# Substitutions at the interface of a nanobody and a BrnT family toxin

The starting design is a nanobody (VHH) modelled with all three CDR loops against a surface of strands, loops and helices on a bacterial BrnT family toxin. All structures and binding effects described here are computed predictions, not laboratory measurements.

Target sequence: MEFEWDEEKNTANQRKHQISFEEATEVFCYPTHETVDSRLEYGEERFIVIGRNSKMLILTVVYTEREARIRIISARRANKQEERLYYEYCTQTY

Starting nanobody: EVQLVESGGGVVQPGGSLRLSCAASGFTLSSYFSYWYRQAAGIERELIASINRFGIIMYVDSVKGRFTISRDNSENTMYLQMNSLRAEDTGLYYCATNYWEDRSNKLVWGQGTLVTVSS

Here is the predicted structure of the unmutated complex.
């Protein structure tokens, strides 16, 4: 599994959201709620994933796929609605 | 129509093995994140293993080393090989995917296959 990103964006993301892209990669190891961020005029599909890291922090990560690599675009802590969605989705019995 | 169908459950003695199958129809299984859950009577359904569309595999500690998840893309089927089975592994086993194309914001679930480990 290979991840990539722009290091300047990683630095800005840490400053703005206190989440590194290195930490964000952990969400791909656990259950996730994922959707396509359609409506992009130009080029590449982006995916929005709500998942957790190893410390049980719920994150919202935007990424794209490039030549079998995951390119992380942004990462932040999930808001209350996203956390609720995560718990309903990834732990729900029905 | 999007569907998951589990099979391969049964009755087995402690220490035995079973192989579960999760056949997908209506979508390409390898394009999504896929999970195995189990549910013992009176307990919430718990995740036990996953394989995402990138091939990353995760197991919970209680099954690590005994269970192996795999996927056969030509058959559109995910598998769970269960070895060294214990009484605690008894339960209803479900497969699930995060299929997002139907805009439901819910996992797609199979109906489950029963595994009973008893002497």
């Amino acid at each position: 599994m290979e991840f990539e990103w722009d290091e300047e964006k990683n630095t800005a993301n840490q400053r703005k959201h206190q989440i590194s892209f290195e930490e964000a990669t952990e969400v791909f190891c656990y259950p996730t709620h994922e959707t396509v961020d359609s409506r992009l005029e130009y080029g590449e599909e982006r995916f929005i994933v709500i998942g957790r890291n190893s410390k049980m922090l719920i994150l919202t990560v935007v990424y794209t796929e490039r030549e079998a690599r995951i390119r992380i675009i942004s990462a932040r802590r999930a808001n209350k609605q996203e956390e609720r969605l995560y718990y309903e989705y990834c732990t729900q019995t029905y | 129509e999007v569907q998951l169908v589990e099979s391969g459950g049964g009755v087995v003695q402690p220490g035995g093995s079973l192989r579960l199958s999760c056949a997908a129809s209506g979508f390409t299984l390898s394009s999504y994140f896929s999970y195995w859950y189990r549910q013992a009577a009176g307990i919430e359904r718990e995740l036990i293993a996953s394989i995402n569309r990138f091939g990353i595999i995760m197991y919970v500690d209680s099954v690590k080393g005994r269970f192996t998840i795999s996927r056969d893309n030509s058959e559109n089927t995910m598998y769970l090989q269960m070895n060294s089975l214990r009484a605690e592994d008894t339960g209803l086993y479900y497969c699930a995917t995060n299929y997002w194309e139907d805009r439901s914001n819910k996992l797609v679930w199979g109906q489950g296959t029963l595994v009973t480990v008893s002497s």

Numbering is sequential along each chain and follows no antibody scheme. In CDR1, F33 lies against target F28, T32 and E34, while Y35 rests on target P31 and hydrogen bonds to the backbone of target T32. In CDR2, F54 sits among target M1, F28, Y63, E65 and I70, R53 forms salt bridges with target E34 and E65, and N52 hydrogen bonds to the backbone of target F28. In CDR3, W100 covers target E34, T35, V36 and F47, N105 engages target H33, and K106 and L107 meet target Y89. Each variant is built on and compared with the incumbent, the best design up to that point.

## 1. F33R + F54L

With F33R + F54L, computed binding goes down, and the starting design remains the incumbent. The two binder phenylalanines both touch target F28, so the pair of substitutions removes two aromatic contacts from one patch. The variant cannot be placed reliably, leaving it unknown whether arginine reaches the nearby target E34. Neither substitution can be singled out from this comparison.

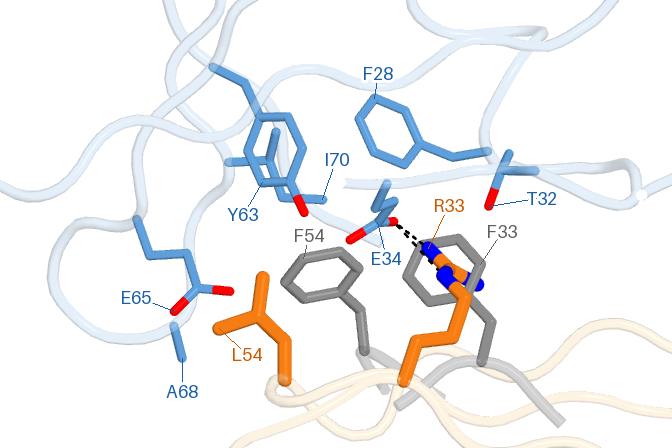
F33R + F54L near target F28, T32, E34 and I70, with old side chains in gray, new ones in orange and target residues in blue. Here and below, any dashes link polar atoms that lie close in one sampled model; the text follows the consensus of the predictions, so the two can differ.

## 2. N105F

N105F sends computed binding down. The binder's asparagine lies against target H33 and hydrogen bonds to it, whereas phenylalanine is larger and has no polar group. No dependable pose emerges, but the lost bond and the added bulk are both plausible causes.

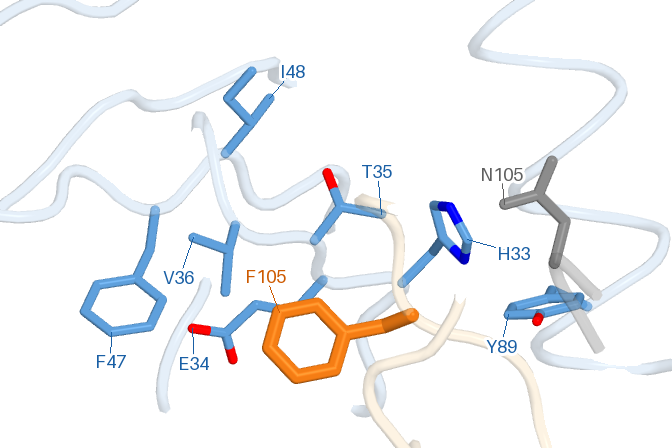
Overlay of N105F beside target H33, E34, T35 and Y89.

## 3. F54L

Computed binding goes down with F54L alone. The binder's ring spans target M1, F28, Y63, E65 and I70, and leucine, though still hydrophobic, probably covers too little of this broad site. Its actual contacts are unresolved. This substitution could suffice to explain the first variant, so the effect of F33R remains open.

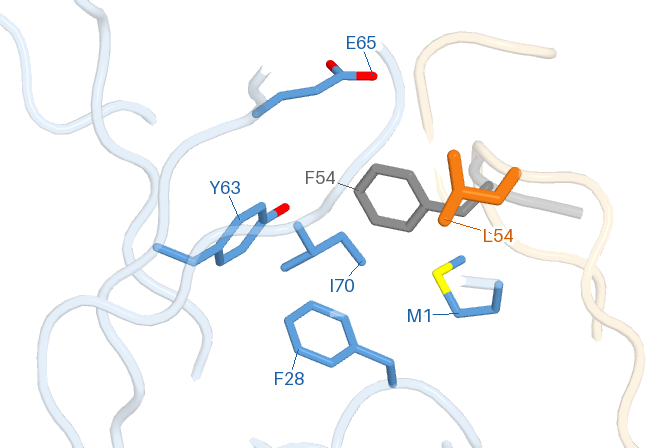
Overlay of F54L among target M1, F28, Y63, E65 and I70.

## 4. L107W

On substituting L107W, computed binding goes down. The binder's leucine, late in CDR3, rests against target Y89 in a helix. An indole could in principle stack on a tyrosine, but the model finds no convincing arrangement, which suggests that tryptophan is too bulky here.

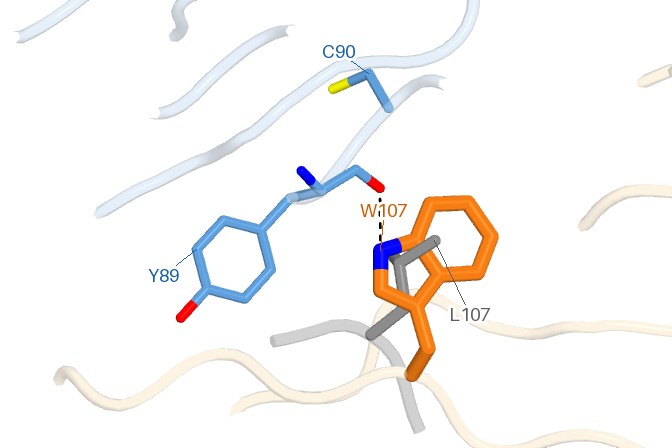
L107W next to target Y89 and C90.

## 5. F54E

F54E takes computed binding down. It replaces the binder's ring with a carboxylate at a site lined by target M1, F28 and I70 and bordered by the acidic target E65. The new geometry is uncertain, but burying a charge beside another of the same sign is likely to be costly.

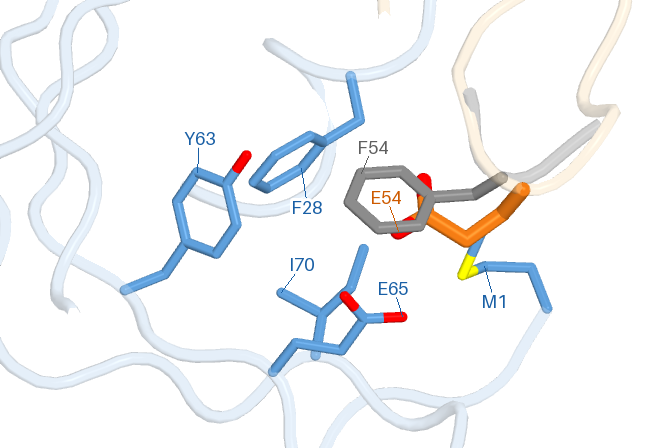
Overlay of F54E with target M1, F28, Y63, E65 and I70.

## 6. N98H + N105Q

For N98H + N105Q, computed binding goes down. Binder N98 only grazes target T32 and E34, while binder N105 hydrogen bonds to target H33. Both replacements remain polar but take more room, so crowding along this target segment is possible. With no trustworthy pose, their contributions cannot be separated.

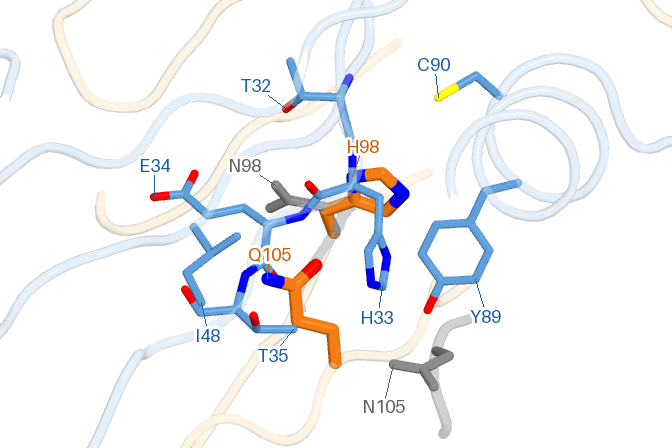
Overlay of N98H + N105Q near target T32, H33, E34 and Y89.

## 7. N98S + K106R

The pair N98S + K106R brings computed binding down. Serine shortens a binder residue that scarcely reaches target T32 and E34. Binder K106 bonds to target Y89 through its own backbone, which arginine also provides. The variant's placement is uncertain, and the old contacts do not explain the decline.

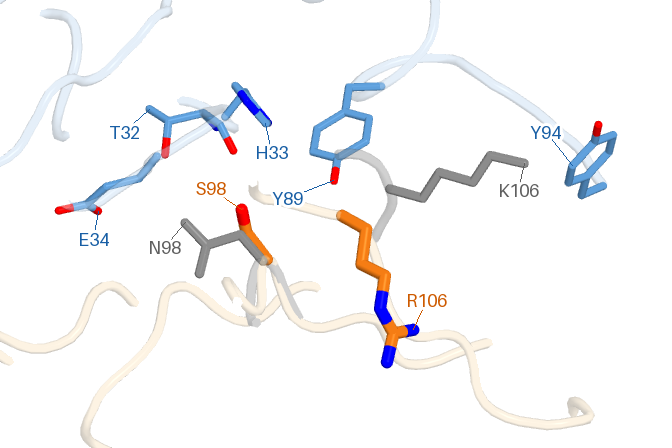
Overlay of N98S + K106R near target T32, E34 and Y89.

## 8. Y35F

Computed binding goes down under Y35F. The substitution keeps the ring that lies on target P31 but deletes the hydroxyl, the natural partner for the backbone of target T32. Although the variant has no reliable pose, the result suggests that the starting interface depends on this hydrogen bond.

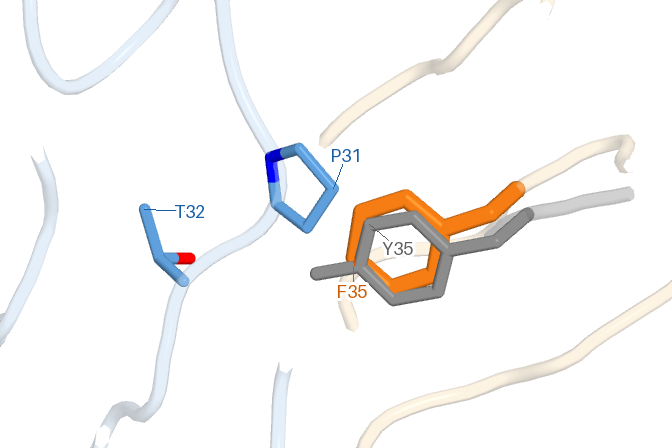
Y35F beside target P31 and T32.

## 9. N52V + N105M

With N52V + N105M, computed binding goes down, leaving the starting design in place. Binder N52 hydrogen bonds to the backbone of target F28, and binder N105 to target H33. Neither nonpolar replacement is likely to reproduce these bonds. Either loss could be responsible, and the model offers no firm structure to distinguish them.

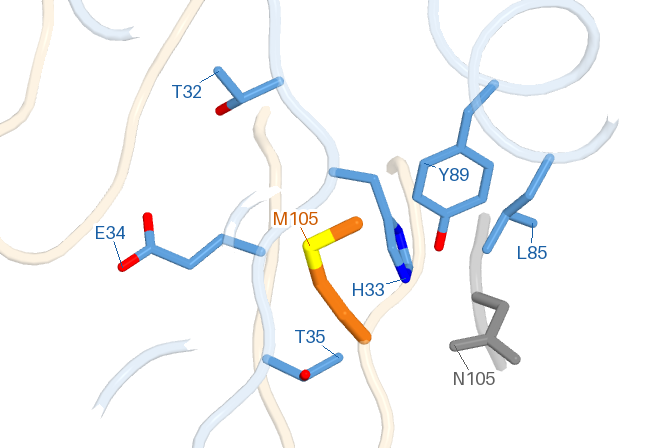
Overlay of N105M beside target T32, H33, E34 and Y89.

## 10. I56M + N105T

With I56M + N105T, computed binding goes up, and this variant becomes the incumbent. Binder position 56 trades contact with target M1 and C29 for target F3. Binder T105 leaves target H33 to lie against target E34, making a backbone-to-backbone hydrogen bond, a further bond to that residue's backbone, and one to target Y89.

The interface also shifts elsewhere. Binder N98 gains a bond to the backbone of target T32, and binder R103 rests on target V36 and pairs backbones with it. Binder R53 loses contact with target F47, as does binder F54 with target Y63. Threonine favors extended backbones and may help CDR3 align with the target strand, although neither substitution is tested alone.

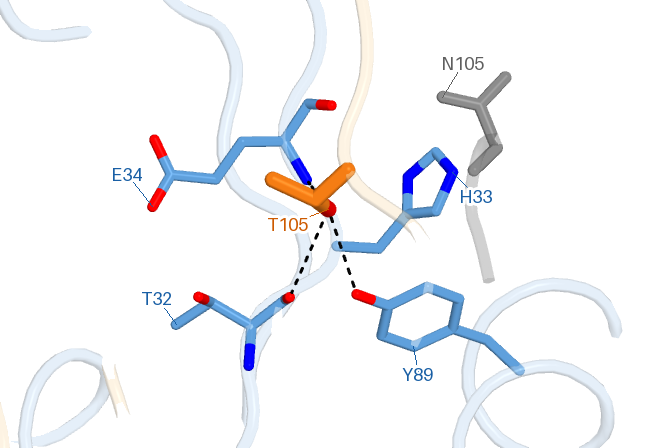
Overlay of N105T beside target T32, H33, E34 and Y89.

## 11. N98H

N98H drives computed binding sharply down. In the incumbent, binder N98 makes two hydrogen bonds with target T32, one of them to its backbone. The larger, rigid imidazole probably cannot match the amide's geometry, and the complex is no longer predicted with confidence.

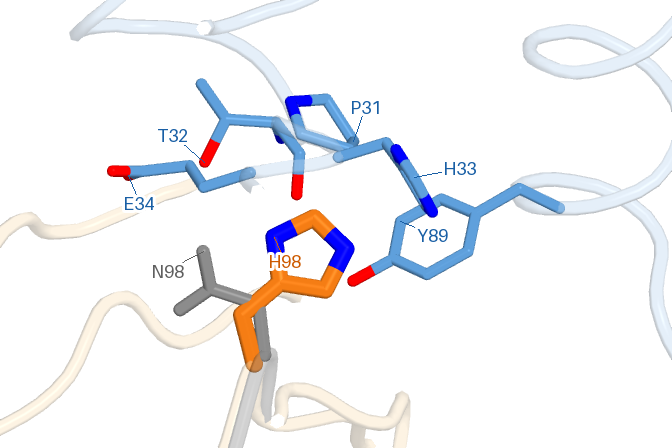
Overlay of N98H near target P31, T32, H33 and E34.

## 12. Y35F + M58L

Computed binding stays about level with Y35F + M58L, and the pair is not carried forward. Binder F35 loses the bond to the backbone of target T32 but keeps target P31 and adds target Y30. Binder L58 retains target Y30 and gives up target C29. Since Y35F alone is harmful in the starting design, the added CDR3 bonds may now make the hydroxyl dispensable, though compensation by M58L is also possible.

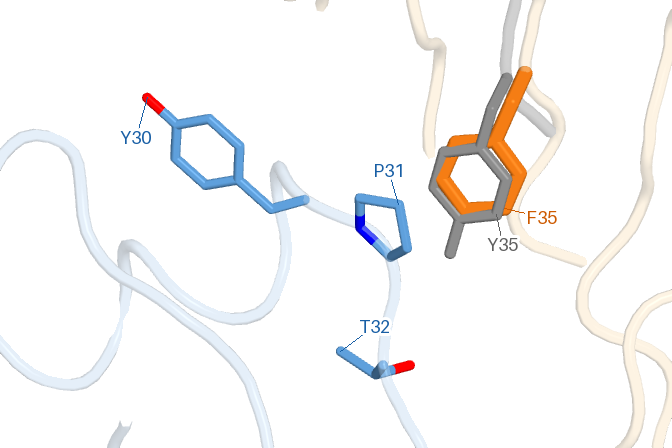
Y35F with target Y30, P31 and T32.

## 13. T105I + L107W

Under T105I + L107W, computed binding goes far down. Isoleucine keeps threonine's branching but lacks its hydroxyl, at a binder position that hydrogen bonds to target E34 and Y89. Tryptophan replaces a leucine seated against target Y89 and C90. No credible pose results, and because L107W is already unfavorable alone in the starting design, the drop cannot be assigned to T105I.

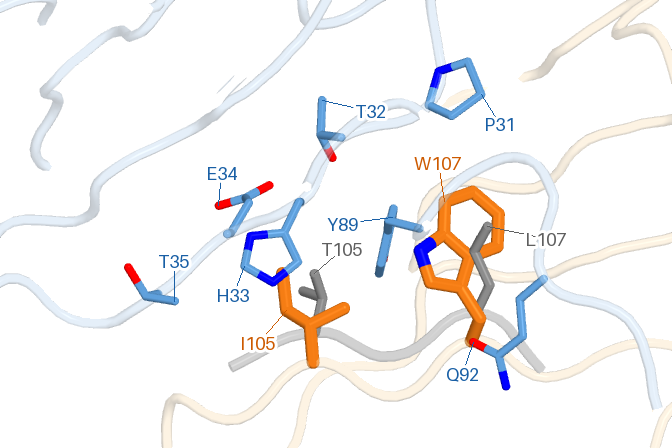
Overlay of T105I + L107W near target H33, E34, Y89 and Q92.

## 14. F54W

F54W moves computed binding up and joins I56M and N105T in the incumbent. By this stage binder F54 leans only on target I70, whereas tryptophan reaches target M1 and F28 as well. Taken with the leucine and glutamate variants, this suggests that the site rewards a broad aromatic surface able to bridge its hydrophobic side chains.

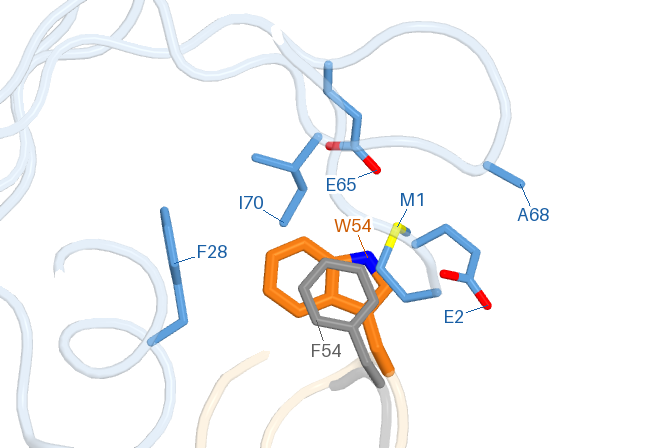
F54W among target M1, F28, E65 and I70.

## 15. K106R

K106R leaves computed binding essentially unchanged, and lysine is retained. Both binder side chains make only glancing contact with target Y89 and carry the same charge, so the interface probably has little means of distinguishing them.

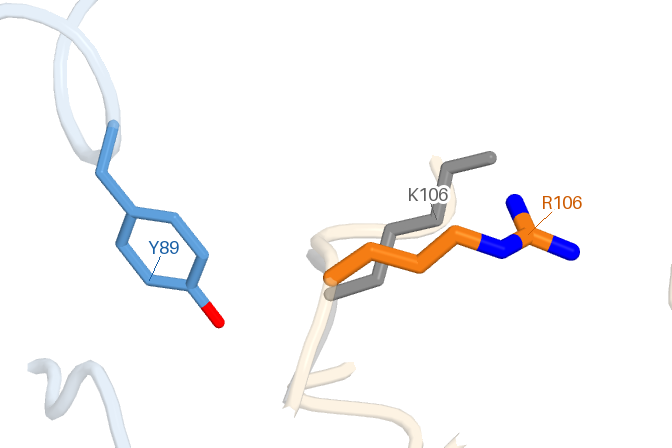
K106R beside target Y89.

## 16. Y35H

Computed binding goes steeply down with Y35H. In the current incumbent, binder Y35 rests on target P31 without its earlier hydrogen bond. Histidine is aromatic but smaller and more polar, and may cover the proline poorly. Its position cannot be established from the prediction.

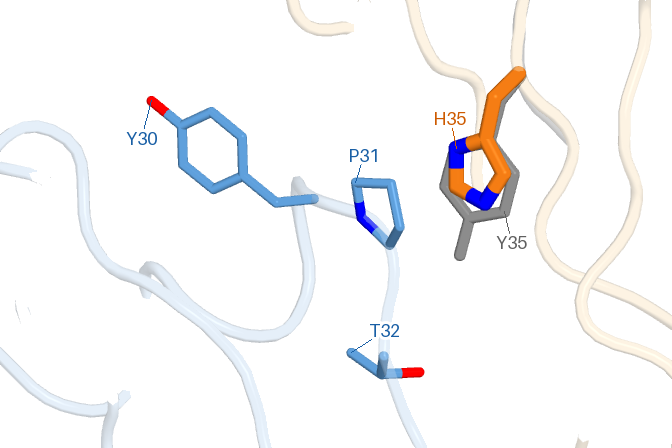
Y35H near target Y30, P31 and T32.

## 17. Y35E

Y35E pushes computed binding down by a wide margin. Glutamate removes the binder's ring from target P31 and introduces a charge, and no well-defined complex is obtained. Across the substitutions at this position, the likeliest requirement is a largely nonpolar ring facing the proline.

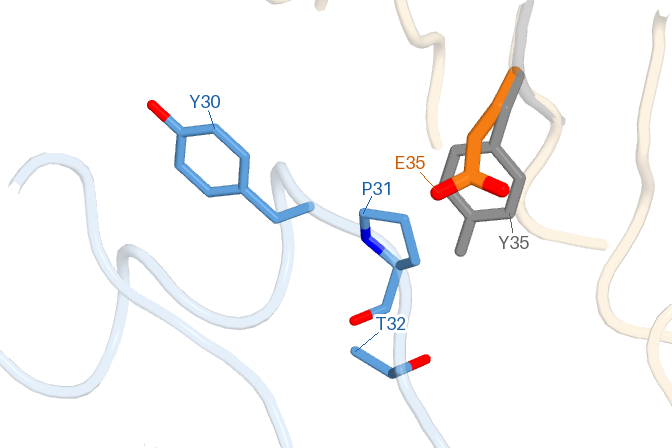
Overlay of Y35E near target Y30, P31 and T32.

## 18. F33N

With F33N, computed binding goes up, and the substitution is kept. The binder gives up ring contacts with target F28 and T32 for a hydrogen bond to target T32, while binder M56 gains contact with target M1. A small amide plausibly suits the polar threonine, and with binder W54 covering target F28, a second ring there may be unnecessary.

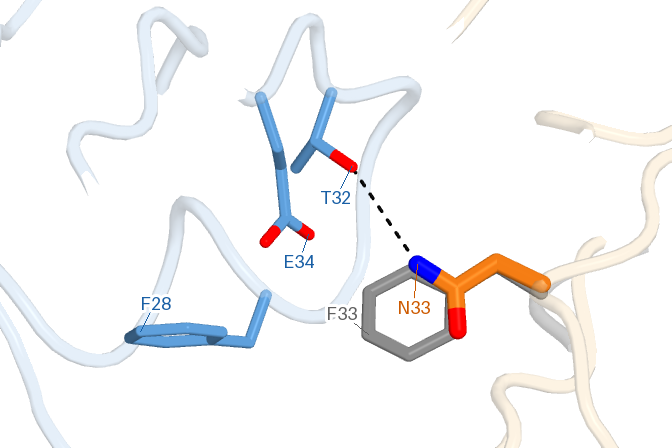
F33N beside target F28, T32 and E34.

## The final design and what the target favors

The best design carries F33N + F54W + I56M + N105T. Its computed binding is far above that of the starting nanobody, and its interface is predicted with moderate confidence.

Final nanobody: EVQLVESGGGVVQPGGSLRLSCAASGFTLSSYNSYWYRQAAGIERELIASINRWGMIMYVDSVKGRFTISRDNSENTMYLQMNSLRAEDTGLYYCATNYWEDRSTKLVWGQGTLVTVSS

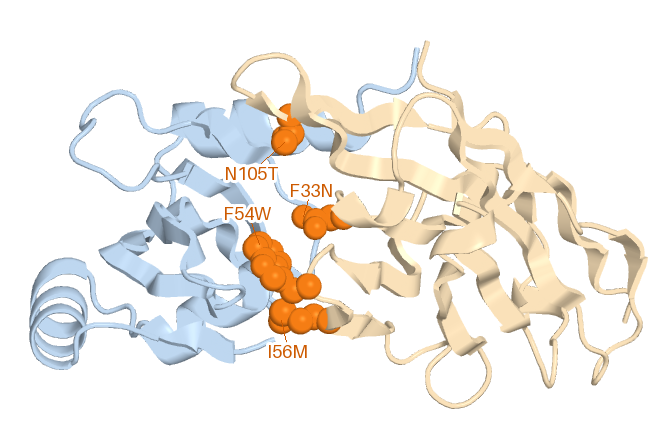
The whole final complex, with the target in pale blue, the binder in pale orange and side chains that differ from the start as orange spheres.

The predictions favor a large aromatic residue at binder position 54. In the final complex, tryptophan lies among target F28, Y63, E65 and I70 and hydrogen bonds to target E65, which also forms a salt bridge with binder R53. Nearby, binder M56 covers target M1 and F3, binder M58 covers target C29 and Y30, and binder S50 and N52 bond to the target backbone at C29 and F28, respectively.

Along target T32 to V36, they favor compact polar side chains and backbone pairing. Binder N33 and N98 bond to target T32, binder T105 to target E34 and Y89, and the backbone of binder R103 to that of target V36. Nonpolar contacts flank these bonds: binder Y35 and L47 on target P31, binder W100 on target V36 and F47, and binder L107 on target Y89 and C90. Binder position 106 accepts lysine or arginine.

In the binder, the predictions argue against leucine or glutamate at 54, histidine or glutamate at 35, histidine at 98, phenylalanine at 105 and tryptophan at 107. Glutamine, methionine and isoleucine at 105 are also doubtful, though each appears only alongside another substitution. Tyrosine is the safer ring at 35, since phenylalanine holds computed binding level in only one of the two settings examined.